Interviewer: The target is an HTH arsR-type domain-containing protein from Verrucomicrobiota: MIDFDQIDKTIHEKARLSIMTLLASRGEWSFQEMKAELGMSDGNLITHLRTLTAAEFVKEDRDESGNRPRTTYKLTAAGKKAFKNYIDLLESIVKSIKPDA

The binder, a nanobody numbered sequentially along its chain, starts as: EVQLVESGGGLVQAGGSLRLFCAASGFTFSDYHMAWLRQAPGKRREWVAMILRAGYTRYADSVKDRFTISRDNAKNTVSLQMNSLKPEDTAIYFCAALYLSSDSPSLLSLHWGQGTQVTVSS

Computed backbone of the complex, before any changes:
């Protein structure tokens, strides 16, 4: 029996799912790289990143060792686990639902 | 009206390749996760591959490294490239489209096509 209450609403939101997918595909992304890939405004992307950070799924990684500070975003361990659980639930939904007659 | 129409099935020799296509209409394709499933005669339906709306892919172990799912949001199609085909891959292949509401994920839409026959001869 699928428990739809287990679907993580933070991850499921359209923009945040897209952000989580990018971060899962490659270990880290700059803000500008994500913005370009997702076609989002600065404000919209910032708002969703703050939500993901507050949920502890995403963290900012600031590298100050070069000529200019470099800021990237990556999944936390909790974020990786939550994303995996989300994908596993989608797979279960597809497996359990009968074809239309 | 939602429609999913599969094509590209046929008869092929073992070791051969086929490419299946699924043409979608009647919904906002880019909002949907897409999947391929298959059902052989007398067997349960089994999951083959899934591609999320954001492009993340996952495969059943039995087809991993042989099959590749992809989507084209501009053409509203999903495809399945099937290489190194085996007689065990013989089945009706179904395209599925899954939508889960962002605000109420317990509300979902799942649509299936009519299927396309793939037959792999030895």
């Amino acid at each position: 029996m699928i428990d739809f209450d287990q679907i993580d609403k933070t991850i499921h939101e359209k923009a945040r799912l897209s952000i989580m997918t990018l971060l899962a595909s490659r270990g880290e992304w700059s803000f500008q790289e994500m913005k370009a890939e997702l076609g989002m405004s600065d404000g919209n992307l910032i708002t969703h990143l703050r939500t993901l950070t507050a949920a502890e799924f995403v963290k900012e990684d600031r590298d100050e060792s070069g000529n200019r500070p470099r800021t990237t975003y990556k999944l936390t361990a909790a974020g990786k686990k939550a994303f995996k659980n989300y994908i596993d639930l989608l797979e279960s939904i597809v497996k359990s639902i009968k074809p239309d007659a | 009206e939602v429609q999913l129409v599969e094509s590209g099935g046929g008869l092929v020799q073992a070791g051969g390749s086929l490419r299946l296509f699924c043409a979608a209409s009647g919904f906002t394709f880019s909002d949907y996760h897409m999947a391929w499933l298959r059902q052989a005669p007398g067997k349960r339906r089994e999951w083959v591959a899934m591609i999320l709306r954001a492009g993340y892919t996952r495969y059943a172990d039995s087809v991993k490294d042989r099959f590749t799912i992809s989507r084209d949001n501009a053409k509203n199609t999903v495809s399945l490239q099937m290489n190194s085909l085996k007689p065990e891959d013989t089945a009706i292949y179904f395209c599925a489209a899954l939508y889960l509401s962002s605000d109420s994920p317990s509300l979902l839409s799942l649509h299936w096509g009519q299927g396309t026959q793939v037959t792999v001869s030895s």

Designer: Every structure and every effect on binding described here is computed rather than measured.

Interviewer: The first variant is R58K. In the binder's CDR2, Arg58 lies against the target's Ile87 and forms salt bridges with Asp88 and Glu91. What does lysine do?

Designer: It is predicted to be harmless. Lysine gives up Ile87 but keeps both salt bridges, so either positive side chain seems to suit this acidic patch. The starting design remains our template, the best design so far.

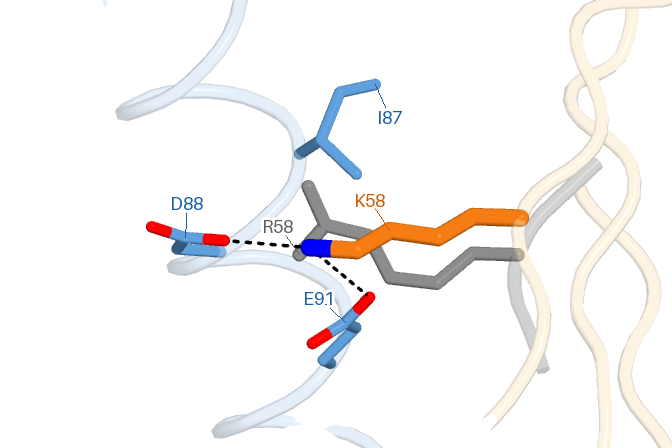
R58K beside target Ile87, Asp88 and Glu91, with the old side chain gray, the new one orange and target residues blue. These views use one predicted model apiece and draw its polar contacts as dashes; the text counts only contacts that most of the models share.

Interviewer: What about S102P with H111N, in CDR3? Ser102 only grazes the target's His12 and Glu13, and binder His111 has no consistent partner.

Designer: Computed binding stays level, and neither is kept. Proline just brushes His12 and asparagine finds no lasting contact, so little changes at the interface.

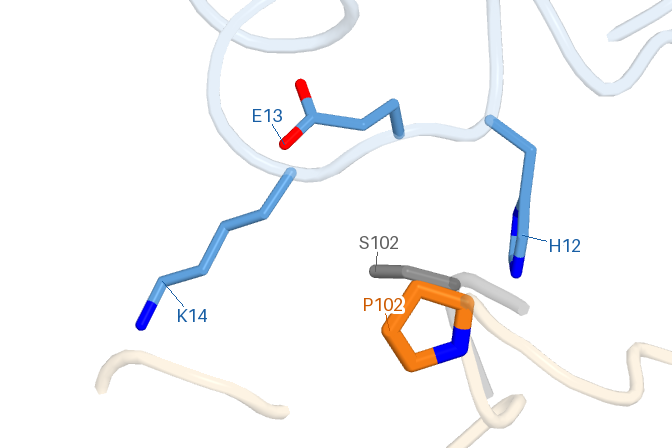
S102P near target His12, Glu13 and Lys14.

Interviewer: L108W enlarges a CDR3 residue that rests on the target's Phe4. How does it fare?

Designer: Predicted affinity is about the same, so leucine stays. Tryptophan also meets Phe4, and its extra bulk apparently adds nothing useful.

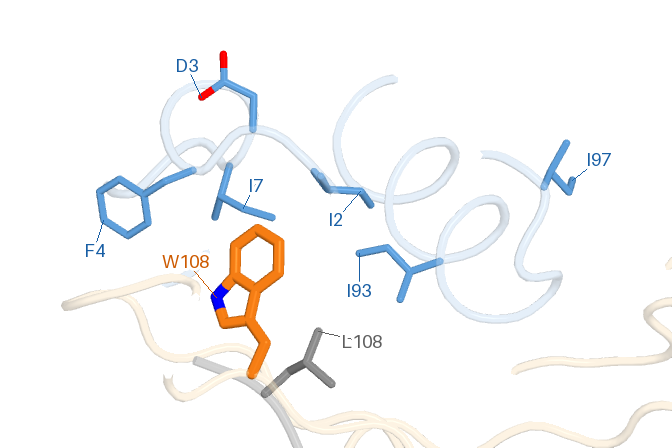
L108W with target Phe4, Ile7, Ile93 and Ile97.

Interviewer: R58H replaces the arginine that contacts target Ile87, Asp88 and Glu91. What follows?

Designer: Computed binding hardly moves, and the template is unchanged. Histidine touches Ile87 and hydrogen-bonds to Glu91, while binder Leu52 loses target Leu90. A polar contact may be able to stand in for the salt bridges.

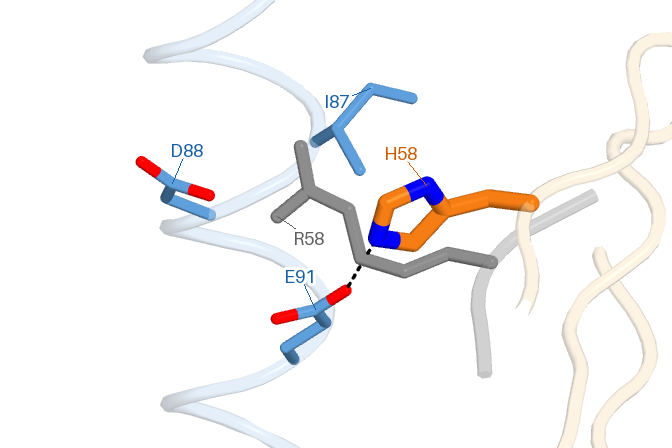
R58H beside target Ile87, Asp88 and Glu91.

Interviewer: H33F and P105G come together. His33 in CDR1 touches the target's Leu90, and Pro105 in CDR3 sits against its Ile7 and Lys9.

Designer: The pair is predicted to stabilize the complex and becomes the template. Phe33 keeps Leu90, while Gly105 only skims target Phe4 and Ile7. Binder Leu98 moves from target Ile93 to Ile97, and binder Leu107 reaches Phe4, though some other contacts lapse. Phenylalanine may suit the nonpolar surface, or glycine may let the loop resettle, but I cannot separate their effects.

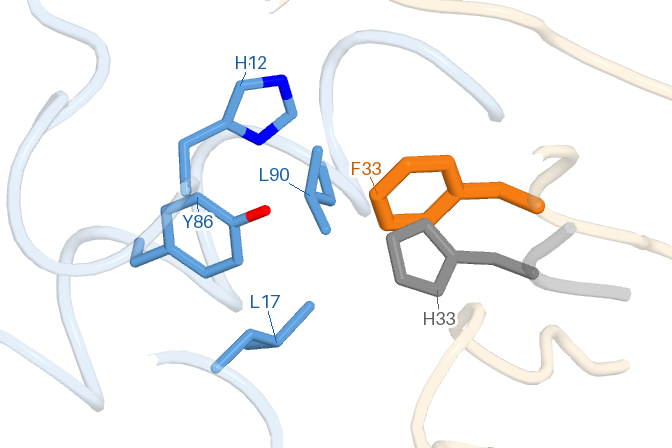
H33F among target His12, Leu17, Tyr86 and Leu90.

Interviewer: Arg53 in CDR2 hydrogen-bonds to the backbone of target His12. What happens with R53P?

Designer: It is predicted to be harmless, but is not adopted. Proline loses that bond and scarcely reaches target Leu17. The binder's framework may compensate, as Leu37 and Arg45 pick up target Val94 and Ile97, respectively.

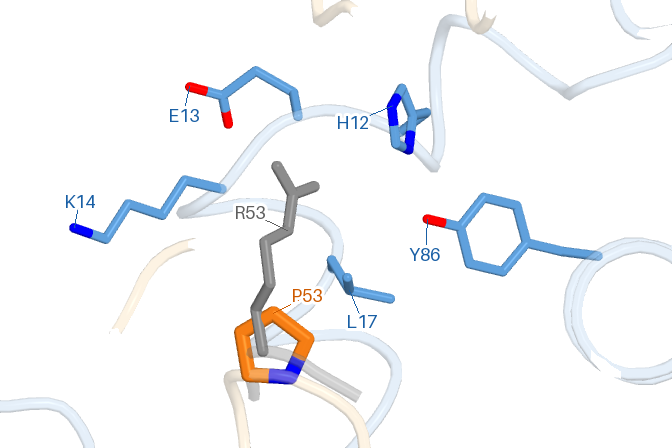
R53P near target His12, Lys14 and Leu17.

Interviewer: Take M50V with S101Y. Met50 in CDR2 covers target Leu90, Glu91 and Val94, and Ser101 in CDR3 makes a backbone hydrogen bond to target His12.

Designer: Computed binding goes down sharply, and both are dropped. The variant has no reliable placement on the target, so its contacts cannot be read. Valine might leave a gap or tyrosine might crowd the site, and either or both could be responsible.

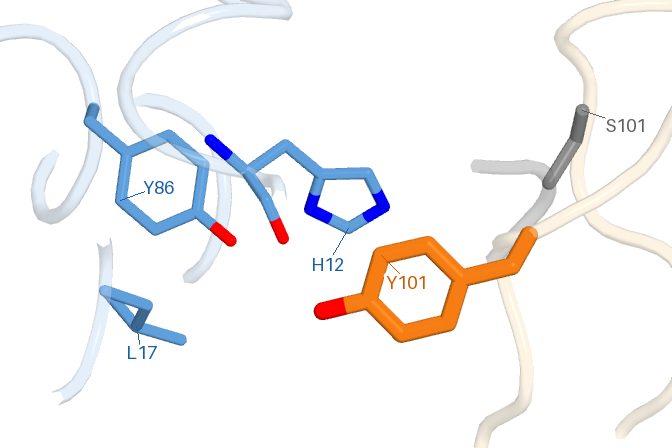
S101Y, overlaid on the template's pose, with target His12, Leu17 and Tyr86.

Interviewer: L110V shortens a CDR3 side chain that leans on target Ile97. What is the effect?

Designer: Predicted affinity is much higher, making this the new template. Valine still meets Ile97. Binder Arg53 gains target Leu17 and a hydrogen bond to Tyr86, and binder Leu100 trades target Ile93 for Phe4, although binder Ser101 loses its bond to target His12. I infer that the shorter side chain lets the wider interface seat better.

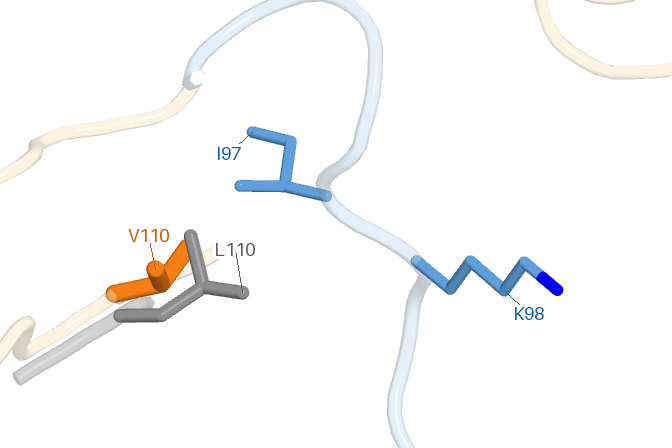
L110V beside target Ile97 and Lys98.

Interviewer: Binder Phe33 now touches target Leu90 and Val94. And F33I?

Designer: There is no real change in computed binding, so phenylalanine stays. Isoleucine holds Leu90, while both it and binder Ala35 lose Val94. A smaller nonpolar residue seems sufficient.

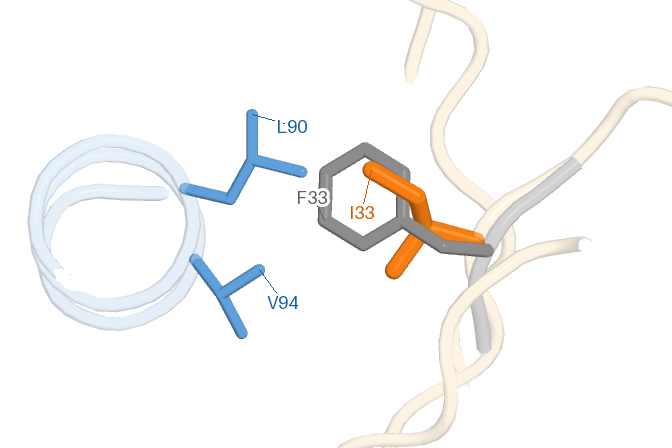
F33I with target Leu90 and Val94.

Interviewer: S102G removes a binder side chain that lightly brushes target Lys9 and His12. Does it matter?

Designer: The mutation is predicted to be neutral and is left out. Glycine makes the same faint contacts, suggesting that the serine hydroxyl contributes little.

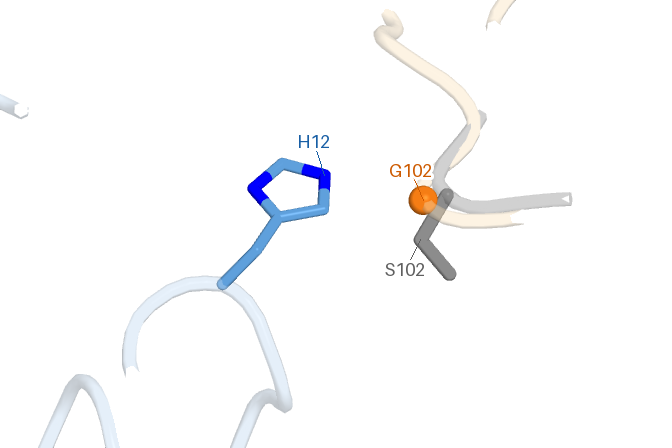
S102G near target His12.

Interviewer: In CDR3, Leu100 nestles against target Phe4, Ile7 and His12, with a backbone hydrogen bond to His12. What does L100E do?

Designer: It is predicted to destabilize the complex severely, so leucine stays. Glutamate retains only a glancing contact with His12, and the binder shifts on the target. A charge is probably too costly to bury against Phe4 and Ile7.

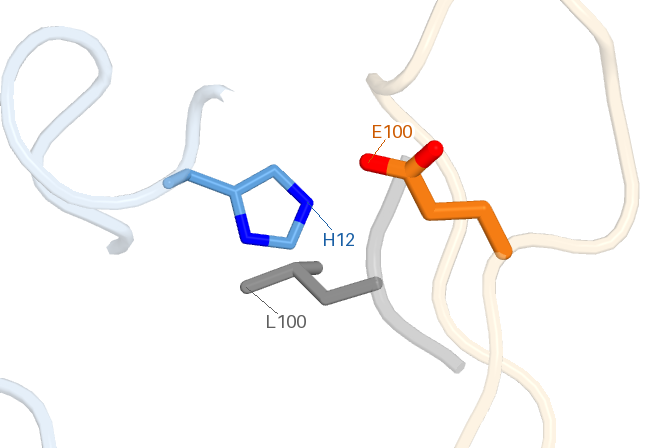
L100E near target His12, with the template overlaid on the variant's pose.

Interviewer: V110I adds one carbon to the binder valine touching target Ile97. How does that compare?

Designer: Predicted affinity is far lower, and valine is retained. Isoleucine still touches Ile97, but hydrogen bonds vanish from binder Arg53 to target His12 and Tyr86, and from binder Trp112 to the backbone of target Lys98. Since leucine and isoleucine both trail valine, size probably matters more here than branching.

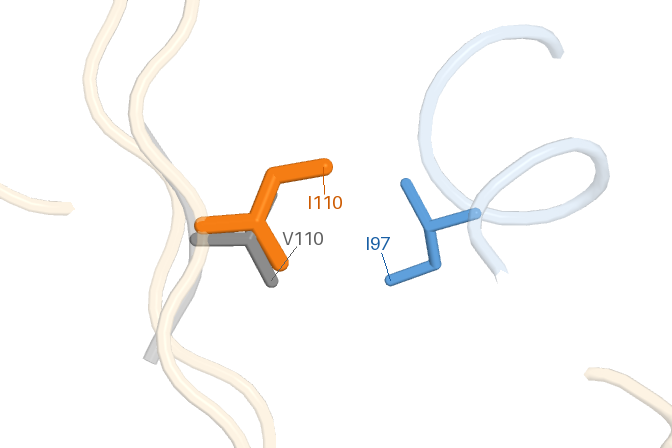
V110I beside target Ile97.

Interviewer: What about R58Y with S102Y? Arg58 still engages target Ile87, Asp88 and Glu91, while Ser102 skims target Lys9 and His12.

Designer: Together they are predicted to be very harmful, and the template stands. Tyr58 touches Ile87 and hydrogen-bonds to Glu91 without the salt bridges, while Tyr102 lies against target Glu13 and Lys14. Binder Met50 also loses Glu91. Histidine at 58 manages without salt bridges, so added bulk at either position may be the trouble.

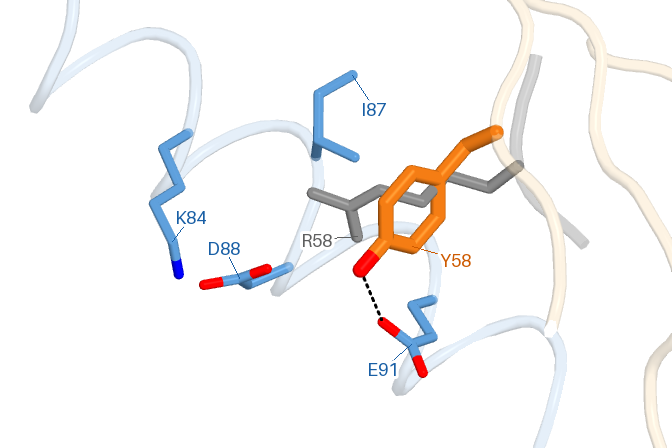
R58Y with target Lys84, Ile87, Asp88 and Glu91.

Interviewer: Tyr56 in CDR2 rests against target Phe83 and Ile87. What comes of Y56I?

Designer: Computed binding goes down, so tyrosine stays. Isoleucine keeps both partners and adds target Thr21, while binder Leu52 loses Ile87. The contacts alone hardly explain this, though a flat ring may fit the surface better.

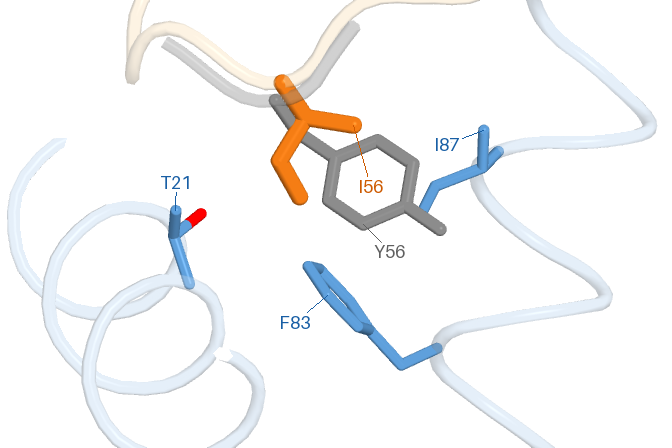
Y56I among target Thr21, Phe83 and Ile87.

Interviewer: L52T puts a smaller, polar residue in CDR2, where leucine contacts target Ile87 and Leu90. What happens?

Designer: It is predicted to be helpful and joins the template. Threonine only grazes those residues and target Leu17, so new contacts do not account for the gain. Perhaps leucine crowds this spot.

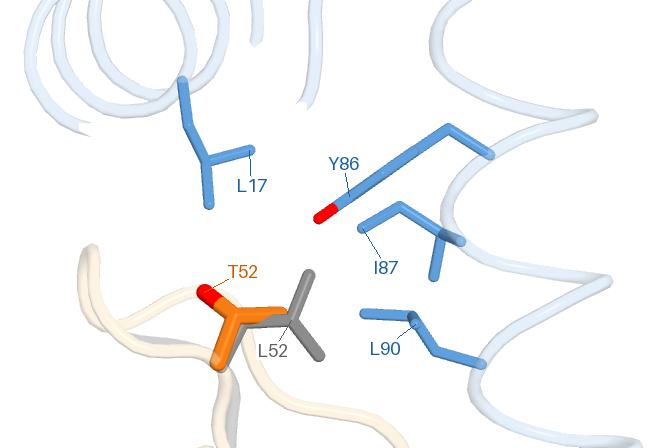
L52T near target Leu17, Tyr86, Ile87 and Leu90.

Interviewer: How does R58K fare on this template, where arginine again meets target Ile87, Asp88 and Glu91?

Designer: Predicted affinity is essentially unchanged, and arginine remains. Lysine preserves both salt bridges, and binder Met50 takes up Ile87, although binder Ala54 loses target Thr21. The two positive residues again look interchangeable.

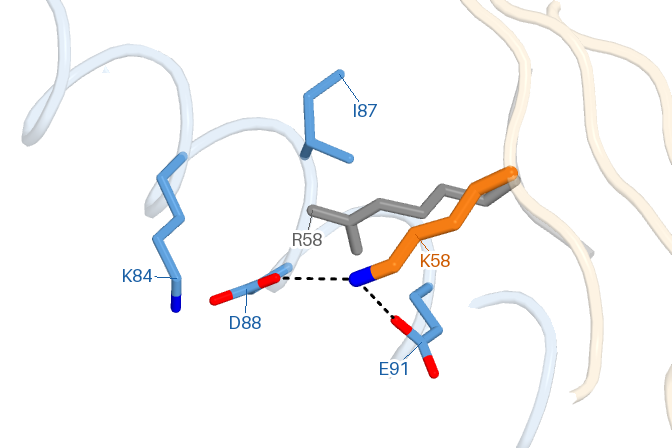
R58K beside target Lys84, Ile87, Asp88 and Glu91.

Interviewer: Binder Arg53 now hydrogen-bonds to both the backbone and side chain of target His12 and touches Leu17. What about R53Y?

Designer: That is predicted to destabilize the complex, so it is set aside. Tyrosine keeps the backbone bond and Leu17 and adds target Lys14, but loses the side-chain bond. Binder Ala35 and Ala54 also lose target Val94 and Thr21, respectively. Because proline is tolerated on an earlier template, the ring's awkward fit may matter more than the missing bond.

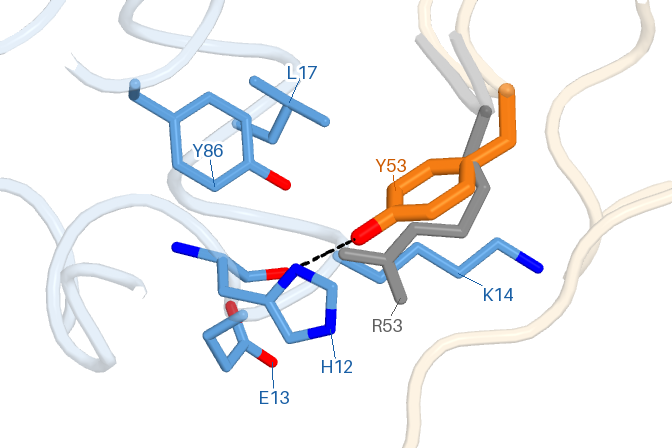
R53Y with target His12, Lys14, Leu17 and Tyr86.

Interviewer: R58L places a nonpolar residue where arginine touches target Ile87 and pairs with Asp88 and Glu91. The result?

Designer: Predicted affinity is lower, and the template keeps arginine. Leucine lies against Ile87 and Glu91 but, unlike lysine or histidine, offers the acidic patch no polar partner, which is the likely cost.

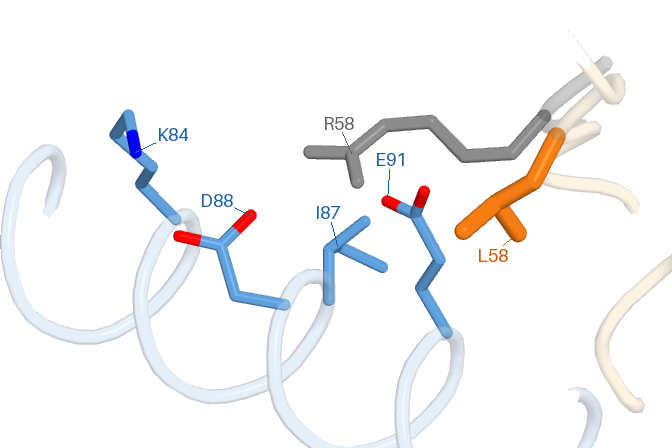
R58L near target Ile87, Asp88 and Glu91.

Interviewer: Ala54 in CDR2 sits against target Leu17, Ser18 and Thr21. What does A54K do?

Designer: Computed binding goes down steeply, so alanine stays. Lysine keeps only Ser18, and the binder shifts. Its Ser30 and Arg53 lose hydrogen bonds to target Lys14 and His12, and its Leu100 leaves target Phe4. The site probably has no room for a long side chain.

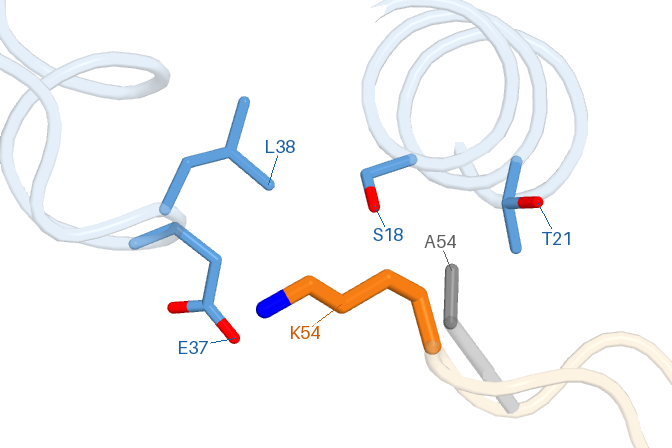
A54K with target Ser18, Thr21, Glu37 and Leu38, the template overlaid on the variant's pose.

Interviewer: Which design comes out best overall?

Designer: The one carrying H33F, L52T, P105G and L110V, whose predicted affinity is much higher than the starting design's: EVQLVESGGGLVQAGGSLRLFCAASGFTFSDYFMAWLRQAPGKRREWVAMITRAGYTRYADSVKDRFTISRDNAKNTVSLQMNSLKPEDTAIYFCAALYLSSDSGSLLSVHWGQGTQVTVSS

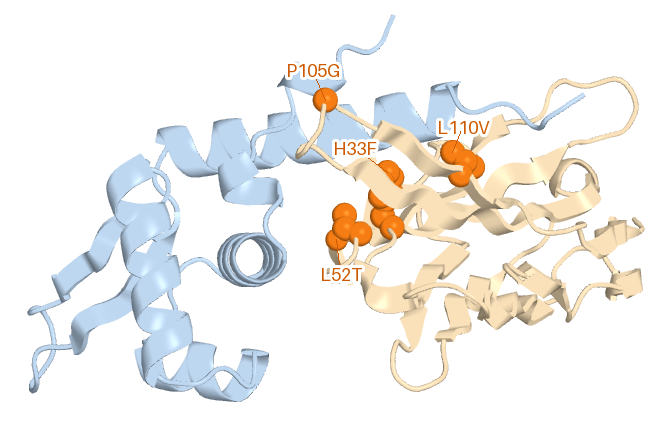
The final complex, with the target pale blue, the binder pale orange and side chains that differ from the start as orange spheres.

Interviewer: So what does this target want from a binder?

Designer: The predictions favor nonpolar cover along the target's stretch from Phe83 to Pro99. The binder supplies it through Phe33, Met50, Tyr56, Leu98 and Val110, together with framework residues Leu37, Trp47 and Trp112. A second nonpolar patch, around target Phe4, takes binder Leu100 and Leu108.

Polar contacts complete the modelled interface: binder Asp31 pairs with target Lys14, binder Arg53 bonds to target His12, and binder position 58 faces target Asp88 and Glu91, where arginine, lysine or histidine serves.

The predictions also favor compact side chains at several binder positions, namely threonine at 52, alanine at 54 and valine at 110. They argue against a negative charge at 100, leucine at 58, tyrosine at 53, lysine at 54, trading the ring at 56 for isoleucine, and even one extra carbon at 110.